A lone tryptophan sits among the helices of the N-terminal domain of mouse importin subunit beta-1, on a surface of aliphatic side chains and basic residues. This is the target of an 85-residue minibinder. All structures and effects on binding described here are computed, not measured.

Target: AQKFLERAAVENLPTFLVELSRVLANPGNSQVARVAAGLQIKNSLTSKDPDIKAQYQQRWLAIDANARREVKNYVLQTLGT

Starting binder: NEPEDREAEARFIENFVVAFMIILELIAQGDPDAMALAKAFSEAVVDLNPDMKRILQQVHRDFVRENPDFGPENEKRVTEILRGV

Folding the sequences together gives this model.
Amino acid sequence: AQKFLERAAVENLPTFLVELSRVLANPGNSQVARVAAGLQIKNSLTSKDPDIKAQYQQRWLAIDANARREVKNYVLQTLGT
Amino acid sequence: NEPEDREAEARFIENFVVAFMIILELIAQGDPDAMALAKAFSEAVVDLNPDMKRILQQVHRDFVRENPDFGPENEKRVTEILRGV
């Protein structure tokens, strides 16, 4: 399961992150789902494993700017607006 | 303070902590707008719940400890943002 999530993140990272940020931002989702979505965003961009972290260098900036803007907007919307 | 209300508030705090951790990671990745996002988010969160100032400061300290390559300038700027909220 973890390896499948890592592969999905690599293959379609912009869509993956936007969808996760929507889950985090939506108060209609359970608290567990919202927290899990947010943690998965972080784990798609970095890792506690230094070899994986090195592989993830610059993943965020390589993403389309419109998708990056959507993620940032949804992260801000977590405040419940 | 009903136990259910405190549980619900703890869940809101957890969402805010996770969102702030994401913002810190975007800063670490060099996003050009992430520092401004950190400022806007922390101001809004502390306005909603003043206890969040202390919590965000602790999250930031933990992040810096866990990410030594965050850099001293990023650490200084986030410290200044959180001091001002």

The binder's first helix runs from target Q31 to that tryptophan, W60, while its second covers target K72, L76 and L79. Every change is to the binder, and each step is compared with the baseline, the best design so far.

Step 1 makes R11→E, against target Q31, and L26→F, against target W60 and K72. Predicted binding is essentially unchanged, so the start remains the baseline. E11 keeps the backbone hydrogen bond to Q31, which should not need arginine, and F26 adds target L45 without evident benefit.

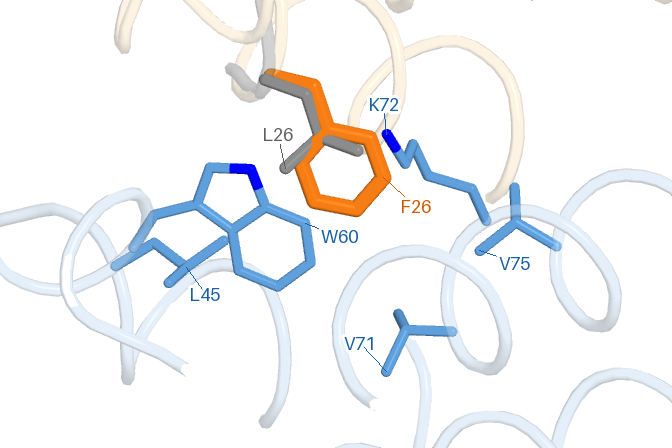
L26→F near target L45, W60 and K72, with the old side chain gray, the new one orange and target residues blue. The close-ups each come from a single predicted structure, whose polar contacts are dashed; the text follows the consensus of the predictions, so the two can differ.

Step 2 combines F41→M with L48→Y. F41 rests on target L76 and L79, while L48 only grazes L79. The pair ranks worse. M41 loses L76 and Y48 finds no steady partner, suggesting poorer cover for these leucines.

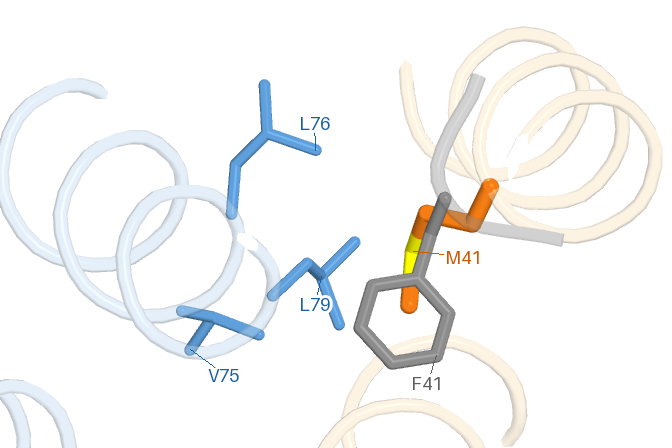
F41→M beside target V75, L76 and L79.

In step 3, E14→Y replaces a glutamate lying on target V35, and D69→S an aspartate paired with target K53. Predicted affinity falls sharply. Both new residues merely brush those partners. The lost salt bridge and the looser packing could each contribute.

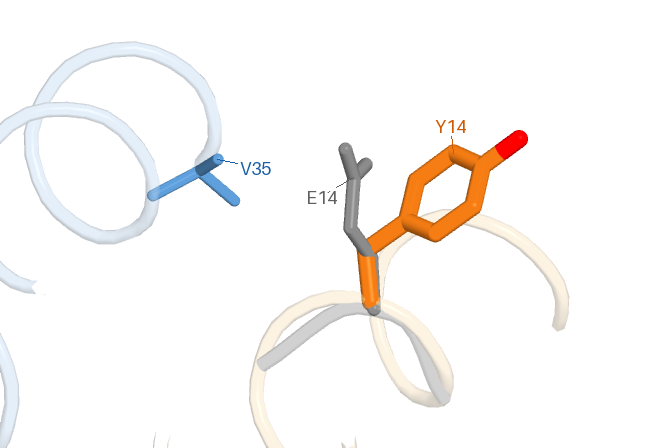
E14→Y beside target V35.

Step 4 tries F16→T and V45→F, where both old residues touch target L79 and F16 also reaches T78. The ranking hardly moves. T16 gives up T78, but both replacements still meet L79, as binder F12 now does, so that leucine seems to accept various partners.

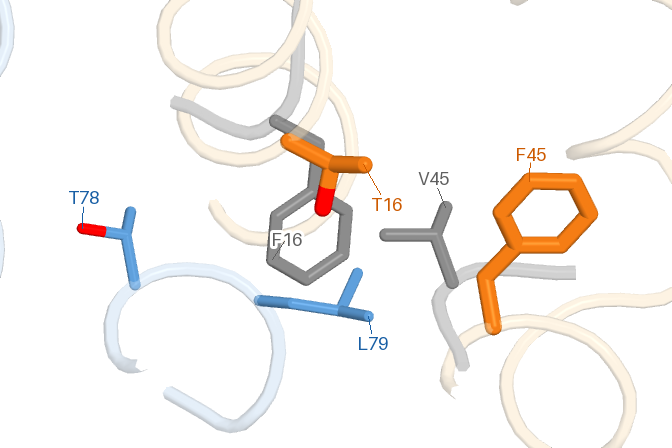
F16→T and V45→F near target T78 and L79.

Step 5 brings E25→A, where the glutamate lies against target L45 and T46, and V45→A, where the valine meets target L79. The calculation favors this variant, and it becomes the baseline. A25 keeps its contact with target L45, which binder L26 now also reaches, while binder A45 has no steady partner. Removing a charge from beside a leucine may help, though the two changes cannot be separated.

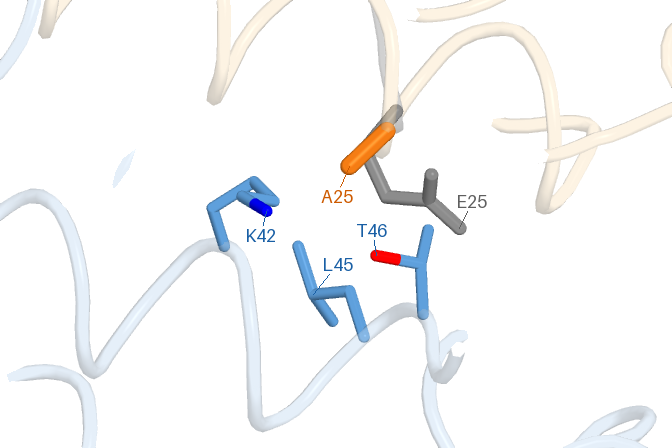
E25→A near target K42, L45 and T46.

Step 6 pairs N15→T with V18→L. N15 hydrogen-bonds to target Q31 and touches T78, and V18 sits on target V35 and G38. Predicted binding is reduced. T15 rests on target R34 without the hydrogen bond, and L18 trades G38 for target L39. The missing bond may matter, or leucine may fit less snugly over the glycine.

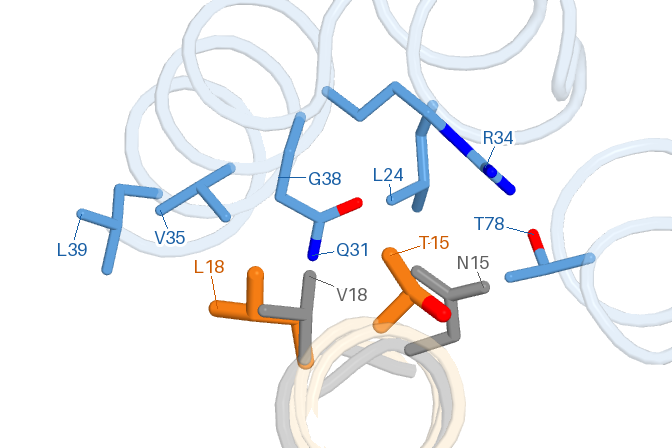
N15→T and V18→L among target Q31, R34, V35, G38 and L39.

In step 7, A19→F enlarges a residue skimming target V75 and L79, and I22→E replaces one nestled against target G38, I41 and V75. The result is far inferior by the score, and the binder can no longer be placed reliably. A charge in a nonpolar patch and a crowded ring are both plausible causes.

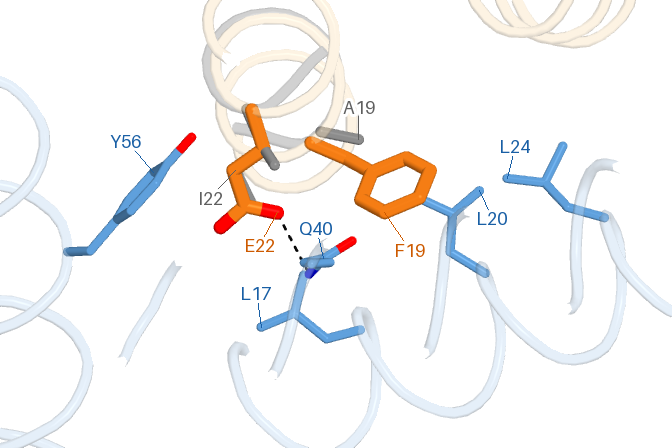
A19→F and I22→E, with the old binder overlaid on the new pose and target L20, L24, Q40 and Y56 drawn.

Step 8 makes Q29→M and D31→Q. Q29 touches target W60 and bonds to the backbone of target L45, while D31 hydrogen-bonds to W60 and forms a salt bridge with target K72. The calculation strongly disfavors the pair and gives no trustworthy arrangement. Losing the aspartate's charge is a reasonable suspect, but methionine may share the blame.

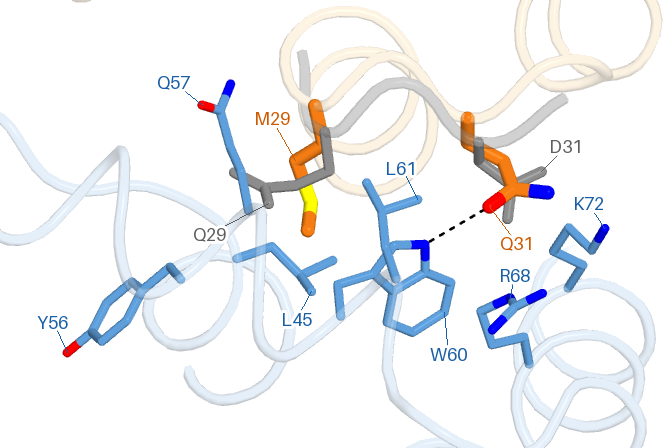
Q29→M and D31→Q near target L45, W60, R68 and K72.

Step 9 introduces F16→L, against target L79, and P68→Y, at the fringe of target K53. It ranks about level and is not kept. L16 adds target T78, while Y68 only skirts P50 and K53 of the target. Leucine apparently serves about as well as the ring.

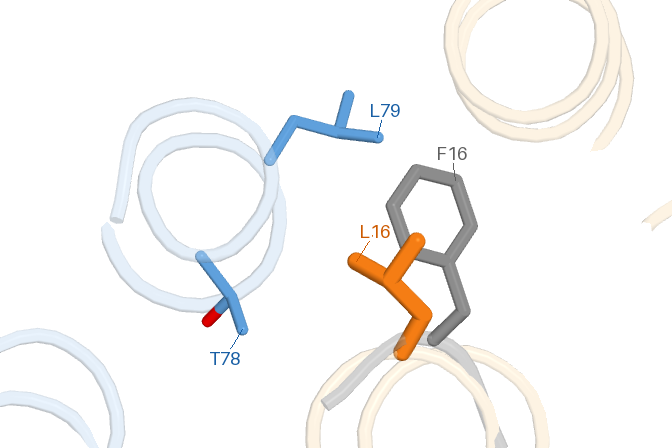
F16→L beside target T78 and L79.

Step 10 takes I22→K, over target G38, I41 and V75, together with Q29→V, beside target L45 and W60. Predicted affinity drops steeply, and the binder's position becomes uncertain. Lysine probably suits the nonpolar patch poorly, although valine also removes a hydrogen bond and is a weaker helix former.

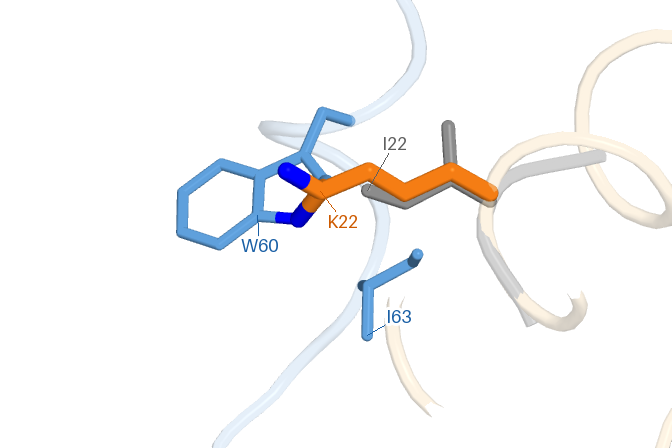
I22→K, with the old binder overlaid on the new pose and target W60 and I63 drawn.

Step 11 joins A28→N, at a position with no steady partner, to Q29→A, which removes the glutamine touching target L45 and W60. Predicted binding is improved, and both changes enter the baseline. N28 hydrogen-bonds to target K53, A29 meets target Q57, and binder D31 gains a salt bridge to target R68. These gains seem to outweigh the glutamine's lost bond.

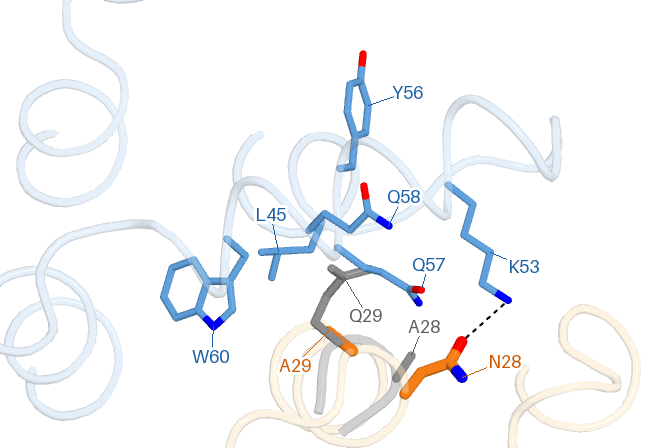
A28→N and Q29→A near target L45, K53, Q57 and W60.

In step 12, F16→D alters a contact with target L79, and I22→E one with target G38, I41, K42 and V75. This ranks worse. D16 hardly reaches the target, and E22 keeps G38 and I41 but loses K42 and V75. Stripping water from a carboxylate is costly, which may explain why this patch seems to prefer isoleucine.

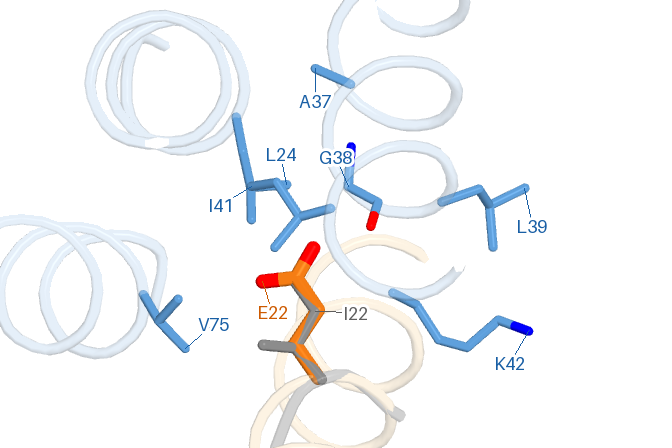
I22→E among target G38, I41, K42 and V75.

Step 13 tests R11→T, at target Q31, with D33→R, where the aspartate pairs with target K72. The calculation has no real preference, so the baseline stands. T11 preserves the backbone hydrogen bond. R33 loses the salt bridge, perhaps tolerably because binder D31 also serves K72.

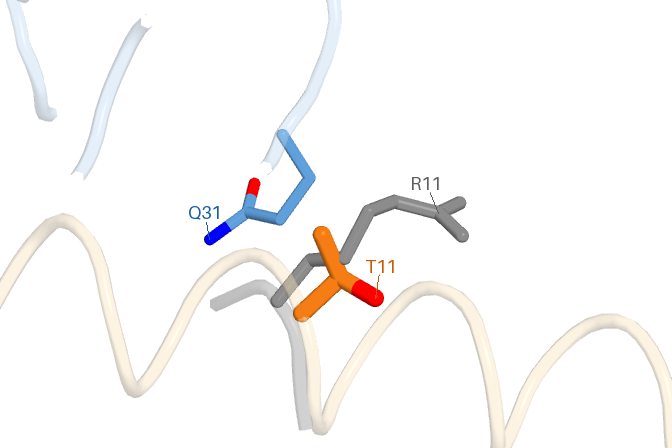
R11→T beside target Q31.

Step 14 makes F16→A and A40→E, whose original side chains touch target L79 and L76, respectively. The variant is superior by the score and becomes the baseline. A16 nearly leaves L79, which binder F12 and A45 now contact, and E40 stays on L76. The contacts do not clearly explain the gain.

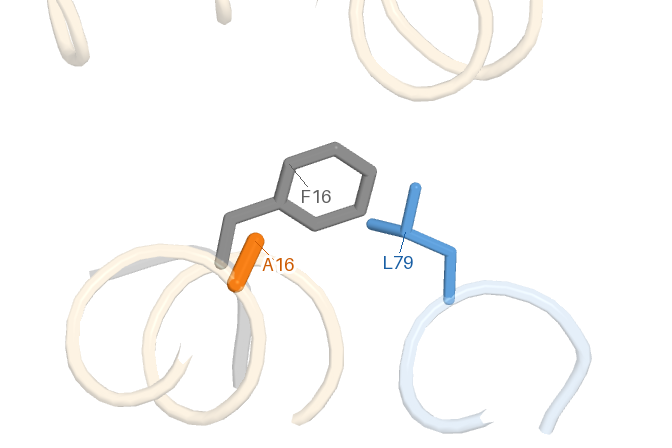
F16→A beside target L79.

In step 15, A44→V replaces an alanine just grazing target L79, and N67→Y an asparagine hydrogen-bonded to target K53. Predicted affinity holds about steady, and neither is kept. V44 settles on L79, and Y67 bonds to target K42 while lying along T46, S47 and K48. Binder N28 also leaves K53, for T46, so gains and losses may cancel.

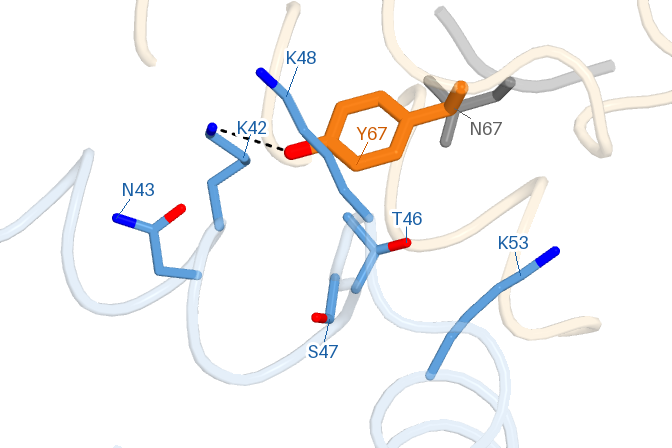
N67→Y near target K42, T46, S47, K48 and K53.

Step 16 combines E2→S, at a position with no steady target contact, and N15→S, where the asparagine hydrogen-bonds to target Q31. The ranking is much the same, leaving the baseline in place. S2 stays free, and S15 keeps the bond, which may be why it is tolerated.

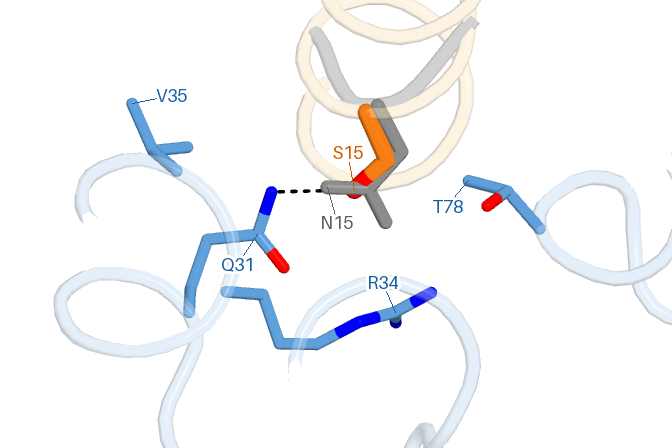
N15→S near target Q31, R34, V35 and T78.

The best design is that of step 14, carrying F16→A, E25→A, A28→N, Q29→A, A40→E and V45→A. It ranks far better than the start, and its interface is predicted with confidence.

Final binder: NEPEDREAEARFIENAVVAFMIILALINAGDPDAMALAKEFSEAAVDLNPDMKRILQQVHRDFVRENPDFGPENEKRVTEILRGV

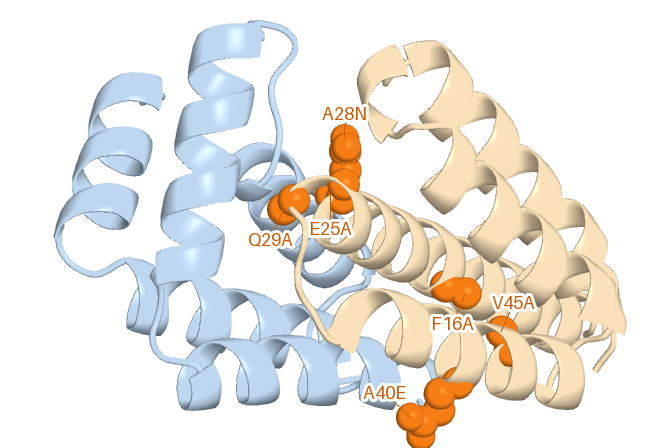
The final complex, with the target pale blue, the binder pale orange and side chains that differ from the start as orange spheres.

The predictions favor a nonpolar center: binder V18 and I22 over target G38, with I22 also reaching I41 and V75, binder L26 against target W60, and binder F41 across target L76 and L79. Around it they favor polar partners: a hydrogen-bonding residue at binder position 15 for target Q31, an aspartate at 31 for target W60, R68 and K72, and binder N28 and D69 for target K53. Alanine suffices at binder positions 16, 25, 29 and 45, while 11 and 33 appear permissive.

Because changes came in pairs, single-position lessons are inferences. The clearest is to avoid charge at binder position 22. The calculations also counsel against bulk at 18 or 19, giving up the ring at 41, and neutralizing the aspartates at 31 and 69.